# Designing a minibinder for a bacterial DUF2442 protein

A leucine in a loop, flanked by an arginine and an aspartate, offers a nonpolar foothold on a heavily charged face of the target, a bacterial DUF2442 domain-containing protein. The binder was a helical design of 93 residues. All structures and effects of sequence changes described here were inferred from computer predictions, and none was measured.

Target sequence: MWVEGRTIFVELADERIIGFPANRFKLLKAATDQALRKVLLRLDGTALRWEELDEDLTVQGILEGRFQLPPV

Starting binder: SLAVKRRVIKEVVRKAKEIIGIVEGLSDKDEIARKATKAGMEAANAAADNGQKALHSIALKVIYAVEDFVNGKISREEALKIIRGLKEKAKAQ

Backbone model:
Amino acid sequence: MWVEGRTIFVELADERIIGFPANRFKLLKAATDQALRKVLLRLDGTALRWEELDEDLTVQGILEGRFQLPPV
Amino acid sequence: SLAVKRRVIKEVVRKAKEIIGIVEGLSDKDEIARKATKAGMEAANAAADNGQKALHSIALKVIYAVEDFVNGKISREEALKIIRGLKEKAKAQ
């Protein structure tokens, strides 16, 4: 997985690639670009964790469109 | 609602107790990981489905502790201490 600008990209277990905007999540929106890039995959690629931000997202939640904030 | 939040608290606590039993009771780390991840994700999904952000995070952190134990990053006792603490944090929500 990787970050380009404020967009987070995840490669799924079935090799699909999804992208989603950081600004749809309160803690990610408030984060610096540097902090945003410090994302880890946990649980065999099904959870995204930002240790410094104490933020957790699941791939399932992202695919279901469970965002915290509306589109800009 | 407060009633929904309390119901999710009970579910997260119940799954945390189940996971403690799994970690204490089994020696096969692959079986521990499989069973604990299943139980933990059920709690996390219940929290997510009901808009309970803090409880969702707590449920995921329980599974992270199991993953760290299974991968040799922490001991069984360290993982159990973390999970017991997270169970108490869920109760305090």
């Amino acid at each position: 997985m990787w970050v380009e600008g404020r967009t987070i990209f995840v490669e799924l277990a079935d090799e699909r690639i999804i992208g989603f905007p950081a600004n749809r999540f309160k803690l990610l929106k408030a984060a610096t670009d540097q902090a945003l890039r410090k994302v880890l995959l946990r649980l065999d690629g099904t959870a995204l964790r930002w240790e410094e931000l104490d933020e957790d997202l699941t791939v399932q939640g992202i695919l279901e469109g469970r965002f915290q904030l509306p589109p800009v | 609602s407060l009633a929904v939040k309390r119901r999710v608290i009970k579910e997260v606590v119940r799954k945390a107790k189940e996971i403690i039993g799994i970690v204490e009771g089994l020696s096969d780390k692959d079986e521990i990981a499989r069973k604990a991840t299943k139980a933990g994700m059920e709690a996390a999904n219940a929290a997510a489905d009901n808009g309970q952000k803090a409880l969702h995070s707590i449920a995921l952190k329980v599974i992270y502790a199991v993953e760290d134990f299974v991968n040799g990053k922490i001991s069984r006792e360290e993982a159990l201490k973390i999970i017991r603490g997270l169970k108490e944090k869920a109760k305090a929500q």

That leucine, the target's L43, met I63, Y64 and E67 on the binder's third helix. Y64 also rested against the target's R42, R49 and D56, while E67 and D68 formed salt bridges with R42. Along the same helix, binder K53 paired with target E55, S57 hydrogen-bonded to D56, L60 lay against D56 and T58, and K61 paired with D54. From the second helix, binder D49 reached the target's R66.

Every change below is in the binder. Each variant was built on and compared with the current lead, initially the starting design.

## L60K+E67R

The predicted outcome of L60K+E67R was a large loss of affinity, with no reliable placement of the binder. On the third helix, L60 had covered the target's D56 and T58, and E67 had paired with R42 and hydrogen-bonded to the L43 backbone. Arginine at 67 would face another positive charge, while lysine at 60 would bring charge into a packed position. Either could have been responsible.

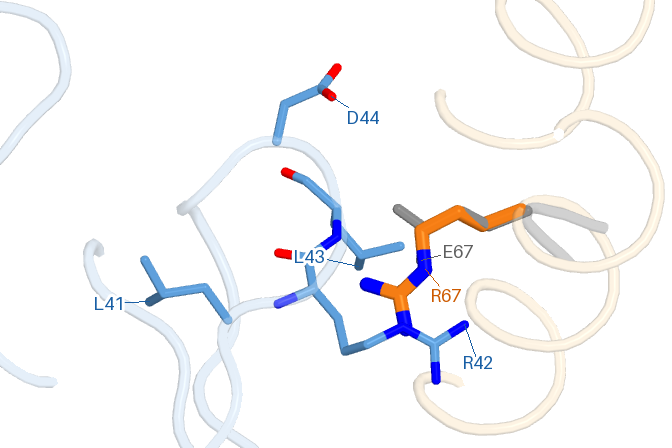
E67R near target R42, L43 and D44, overlaid on the earlier pose, with the old side chain gray, the new one orange and target residues blue. These views use one predicted model apiece and draw its polar contacts as dashes; some don't hold up in repeat predictions, and the text doesn't count them.

## S57K+E67F+D68K

S57K+E67F+D68K was expected to weaken affinity greatly, and the complex could not be modelled with confidence. The variant removed both acids that had paired with the target's R42 and put a lysine in place of one. It also replaced the small serine bonded to target D56. Lost charge pairing was a plausible cause, though no change was isolated.

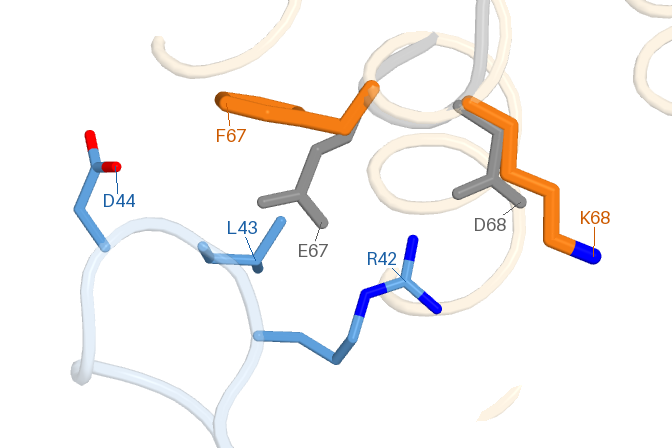
E67F and D68K overlaid on the earlier pose beside target R42, L43 and D44.

## H56Q

Modelling H56Q suggested better binding. This third-helix histidine had only grazed the target's D56 and T58, and glutamine brushed T58 alone. Elsewhere, binder A48 gained a backbone hydrogen bond with target R66. The flexible amide may have let the second helix settle, but its own contacts did not explain the gain. H56Q became the current lead.

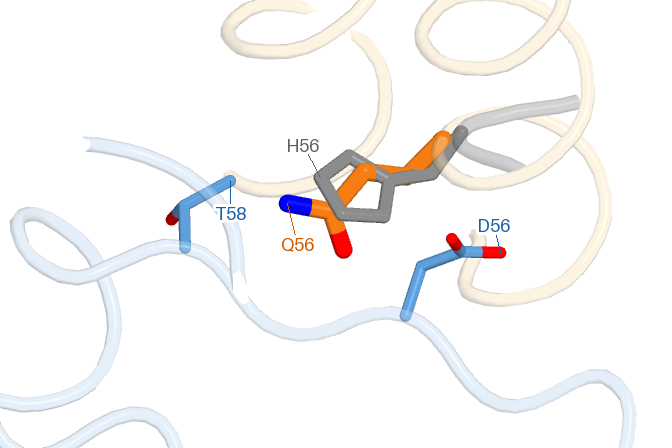
H56Q beside target D56 and T58.

## A48L

With A48L, the predicted association seemed to hold. Leucine on the second helix lay against the target's R66, as alanine had, but the backbone hydrogen bond disappeared. There was evidently room for a larger nonpolar group, without a clear benefit. The change was not kept.

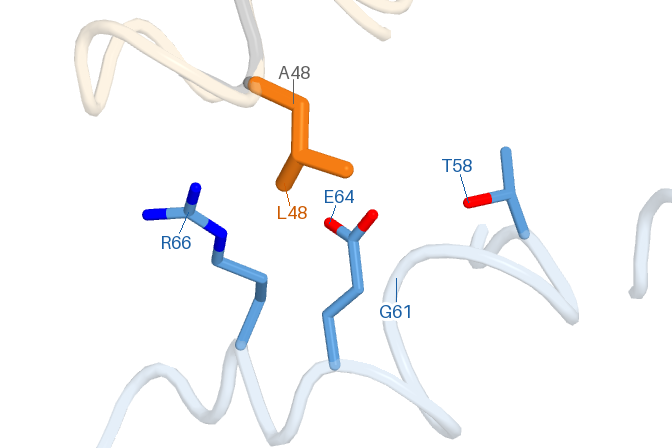
A48L among target T58, G61, E64 and R66.

## Q56V+Y64A+E67K

Q56V+Y64A+E67K gave a large predicted drop in affinity and left the binding arrangement uncertain. Alanine could not fill the space where the Y64 ring had met the target's R42, L43, R49 and D56. Lysine at 67 reversed the charge facing R42, and valine displaced the newly adopted glutamine. The loss could not be divided among the three.

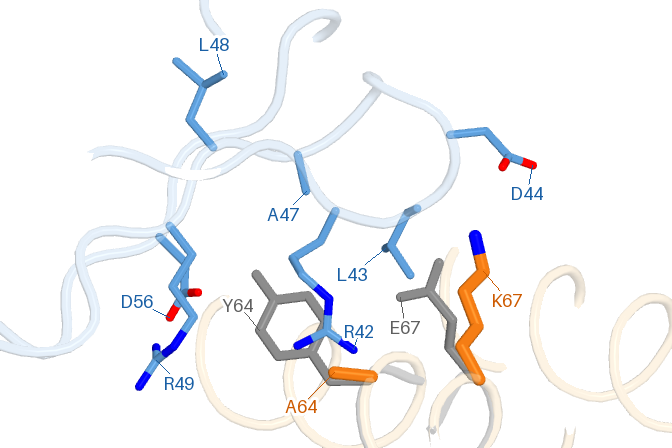
Y64A and E67K overlaid on the earlier pose near target R42, L43, R49 and D56.

## A48S+Y64L+E67Y

A48S+Y64L+E67Y was computed to weaken affinity sharply, and no dependable complex emerged. Leucine kept binder position 64 nonpolar but lacked a flat ring to lay against the target's arginines. Tyrosine at 67 could not form the salt bridge with R42, and serine made the contact with R66 more polar. Bulk alone may not have replaced the lost shape and charge.

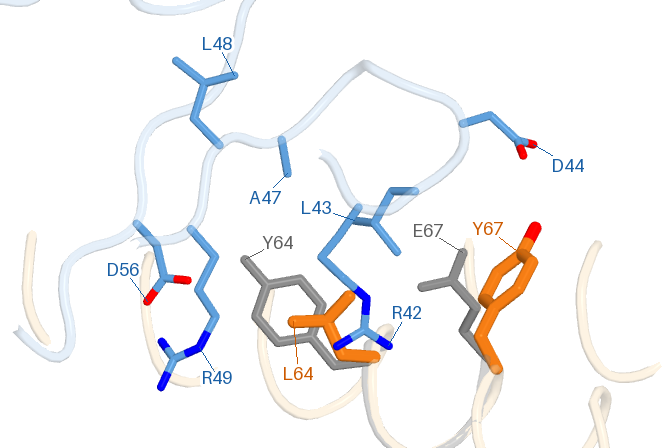
Y64L and E67Y overlaid on the earlier pose near target R42, L43, D44 and R49.

## N45R+A48L

The prediction for N45R+A48L pointed to better binding. On the second helix, N45 had made no lasting contact, whereas the longer arginine formed a salt bridge with the target's E64, despite lying near the positive R66. L48 again rested on R66 without the backbone bond. Since A48L alone had been neutral, the gain probably came from the arginine, perhaps with help from the leucine. Both entered the current lead.

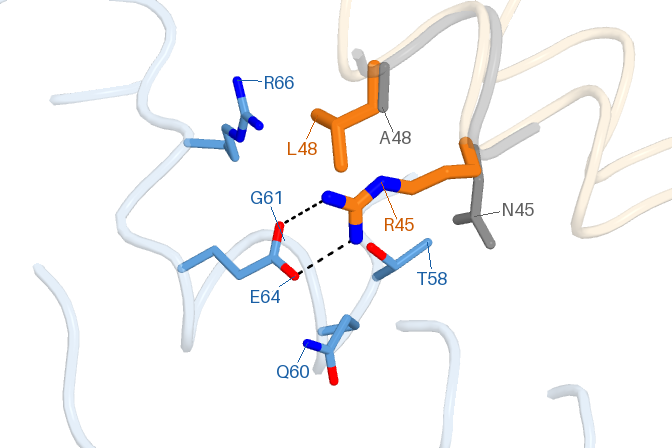
N45R and A48L facing target Q60, G61, E64 and R66.

## K53R+Y64E

With K53R+Y64E, the modelled association deteriorated greatly, and the binder's position became unclear. K53 had paired with the target's E55 and bonded to the D56 backbone, roles that arginine could in principle fill. Y64E was the more drastic substitution, removing the ring and placing an acid near target D56. That made it the likelier cause, though it was not tested alone.

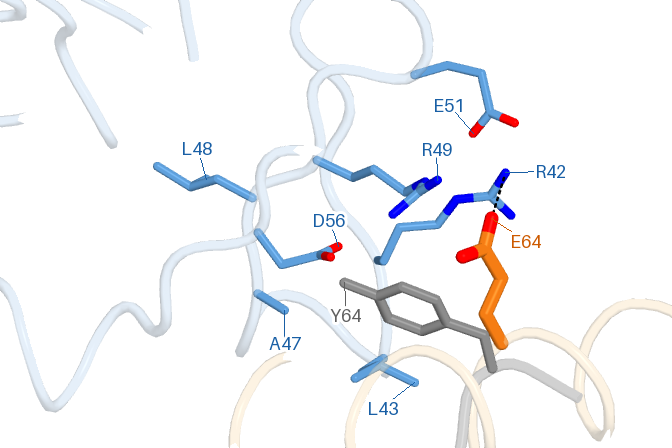
Y64E among target R42, L43, R49 and D56.

## M41Y+R45H+K61H

A large loss of affinity was predicted for M41Y+R45H+K61H, even though new contacts formed. On the second helix, M41 had skimmed the target's L43 and T58, while tyrosine leaned on L43 and hydrogen-bonded to T46. H45 traded the salt bridge with target E64 for a hydrogen bond and packing with Q60. On the third helix, H61 gave up the salt bridge with D54 and bonded to R49 and D56. Hydrogen bonds from mostly uncharged histidines may have been poor substitutes for charge pairs.

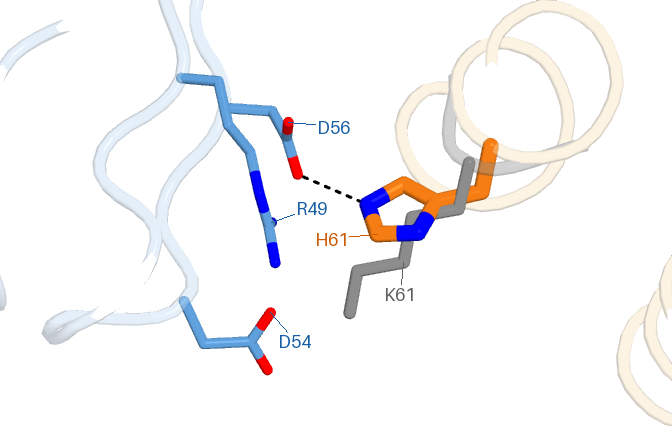
K61H beside target R49, D54 and D56.

## L48T+Y64H

L48T+Y64H was expected to reduce affinity severely, and it yielded no trustworthy docking arrangement. Threonine offered less nonpolar surface to the target's R66. Histidine retained a ring at binder position 64, but a smaller, more polar one that may have fitted poorly between L43 and the arginines. The two effects were not separated.

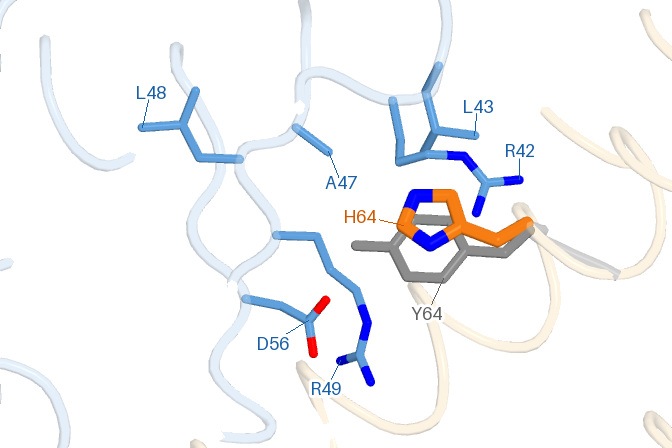
Y64H overlaid on the earlier pose near target R42, L43, R49 and D56.

## D28S

Modelling D28S suggested essentially unchanged binding. Neither aspartate nor serine in this binder loop made a persistent contact with the target, so the lost charge had no evident partner. The change was not carried forward.

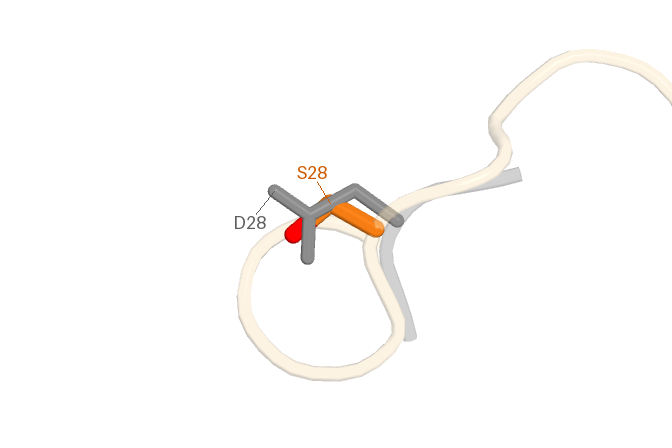
D28S, with no target residue close enough to be drawn.

## S57Y+L60F+E67A

With S57Y+L60F+E67A, the predicted association fell off steeply, leaving no credible model of the complex. Binder S57 and L60 had both sat against the target's D56, where two aromatic rings could cause crowding. Alanine at 67 also removed the side chain that had bonded to R42 and the L43 backbone. Crowding, lost bonds or both could account for the result.

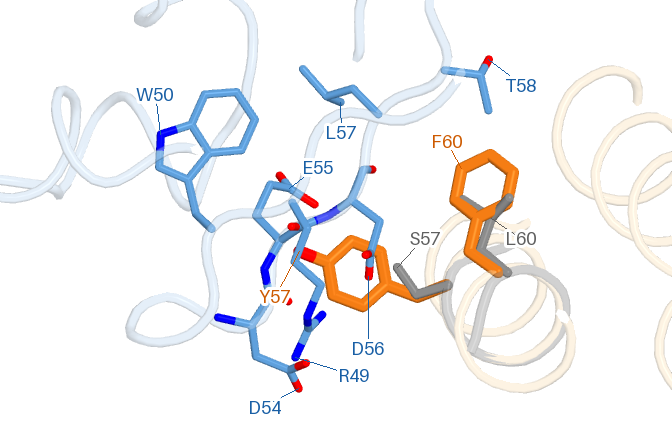
S57Y and L60F overlaid on the earlier pose near target D54, E55, D56 and T58.

## R45E+L48F+E67Q

The computed outcome of R45E+L48F+E67Q was a large loss of affinity. E45 lost the salt bridge with the target's E64 and only brushed R66, while F48 reached the target's R66 and F67. Q67 still lay against L43 but lost both the R42 salt bridge and the bond to the L43 backbone. The added aromatic contact apparently could not offset the missing polar interactions.

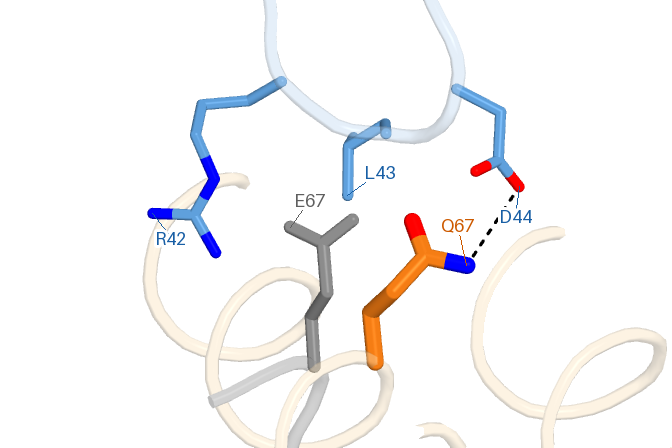
E67Q beside target R42, L43 and D44.

## Y64F

Y64F was predicted to leave affinity about as it was. Phenylalanine lost contact with the target's D56, including the hydrogen bond, but kept the backbone bond with R42. It still rested on R42, L43 and R49, and it also met A47. This single change implied that the tyrosine hydroxyl was dispensable so long as the ring remained. The current lead retained tyrosine.

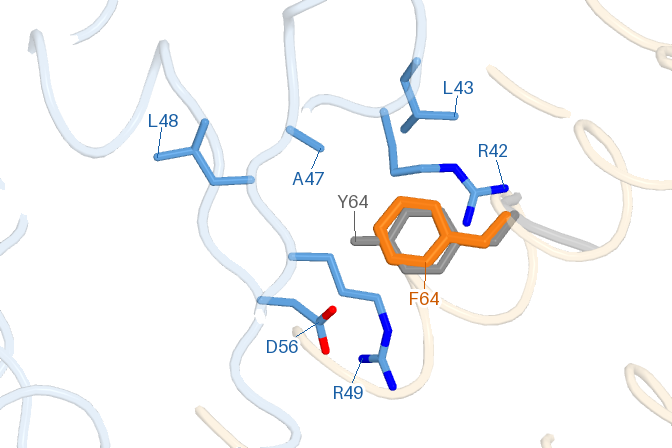
Y64F among target R42, L43, A47, R49 and D56.

## K53I+D68Q

Modelling K53I+D68Q suggested far poorer binding, with no well-defined placement on the target. Isoleucine could reproduce neither the lysine's salt bridge with target E55 nor its bond to the D56 backbone. Glutamine at 68 removed a charge partner of R42. Losing attractions at both ends of the third helix's contact surface may have left it poorly anchored.

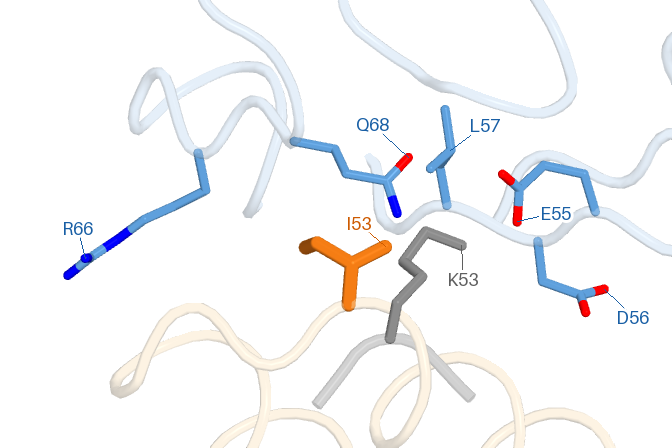
K53I near target E55, D56, R66 and Q68.

## I19V+A44E+I63M

With I19V+A44E+I63M, the predicted association seemed to improve. Position 19, on the first helix, stayed clear of the target. On the second helix, E44 lightly touched target T58, where alanine had made no stable contact, and on the third, M63 lay against L43 as isoleucine had. Binder L48 gained contact with target G61 and a backbone hydrogen bond with R66. The helices may have seated more closely, but no single change could be credited. All three entered the current lead.

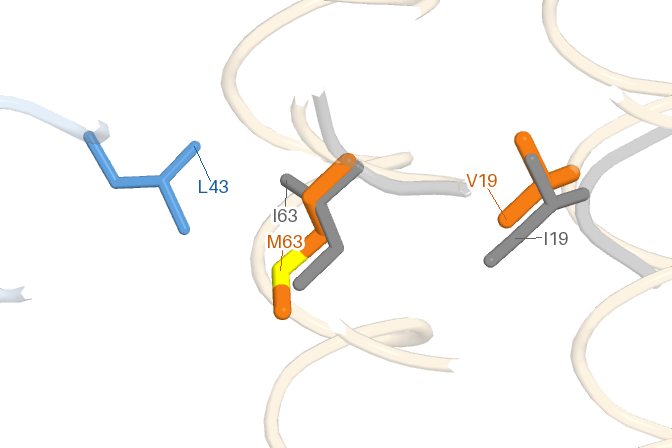
I63M and I19V, with target L43 drawn.

## R34K+M41F+K73L

No clear change in affinity was predicted for R34K+M41F+K73L. Binder positions 34, on the second helix, and 73, in a loop, stayed out of the interface. F41 pressed on the target's L43, which methionine had only skimmed, but binder L48 lost its G61 contact and its backbone bond with R66. These effects may have cancelled, and the changes were not kept.

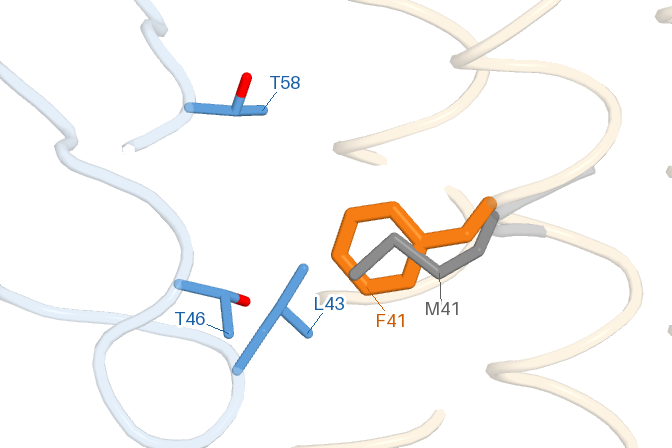
M41F near target L43, T46 and T58.

## R45E

R45E was computed to weaken affinity. The salt bridge with the target's E64 vanished, and glutamate found no lasting partner, even with R66 nearby. Binder L48 also lost contact with G61. This isolated reversal supported the inference that pairing with E64 outweighed any repulsion from R66. Arginine stayed in the current lead.

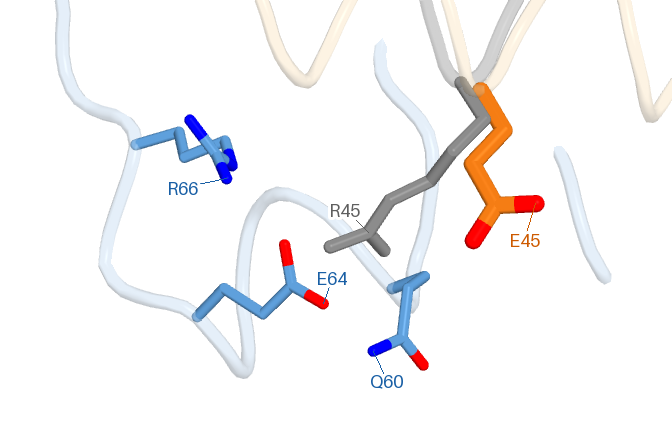
R45E near target Q60, E64 and R66.

## L48V+K53E

The prediction for L48V+K53E indicated much poorer binding. The shorter valine still touched the target's R66 but lost the G61 contact and the backbone bond. E53 gave up the lysine's interactions with target E55 and D56 and lay against Q68 instead. Repulsion from those acids was a likely contributor, although the valine may have shared responsibility.

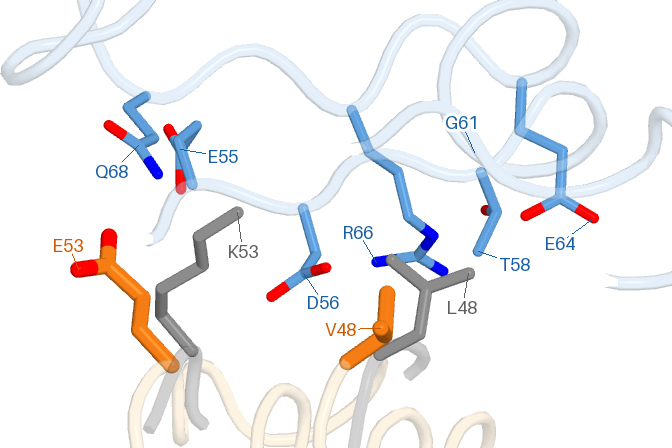
L48V and K53E near target E55, D56, G61, R66 and Q68.

## What the predictions favor for this target

The best design carried I19V, A44E, N45R, A48L, H56Q and I63M. It was predicted to bind far better than the starting design, and its interface was modelled with confidence.

Final binder: SLAVKRRVIKEVVRKAKEVIGIVEGLSDKDEIARKATKAGMEAERAALDNGQKALQSIALKVMYAVEDFVNGKISREEALKIIRGLKEKAKAQ

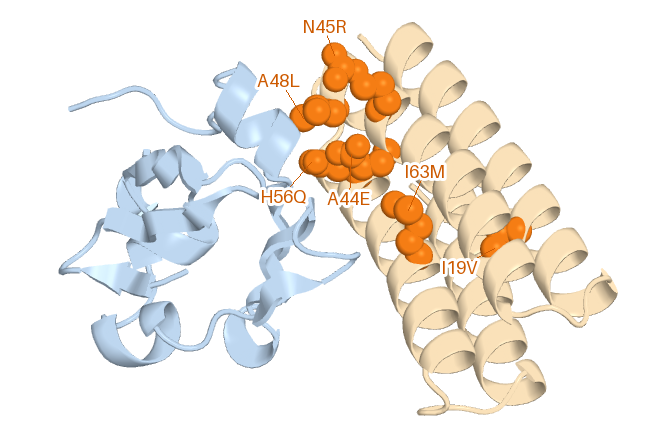
The whole final complex, with the target pale blue, the binder pale orange and side chains that differ from the start shown as orange spheres.

The predictions favored a third helix that combined nonpolar packing with matched charges. At binder position 64, either tyrosine or phenylalanine suited the patch formed by the target's R42, L43 and R49. Around it, the best design placed methionine at 63 against L43, leucine at 60 over D56 and T58, a small serine at 57 and glutamine at 56. Acids at 67 and 68 faced the target's R42, while lysines at 53 and 61 faced E55 and D54.

On the second helix, the predictions favored arginine at 45 to reach the target's E64, with leucine at 48 and aspartate at 49 beside R66. Position 49 was never varied.

The changes to avoid were those that removed or reversed these charges, put a smaller or nonaromatic side chain at 64, or added bulk at 57 and 60. Only the charge reversal at 45 was tested alone, so the other cautions rested on combined changes. Across the variants, extra contacts did not make up for lost charge pairs in the predicted binding.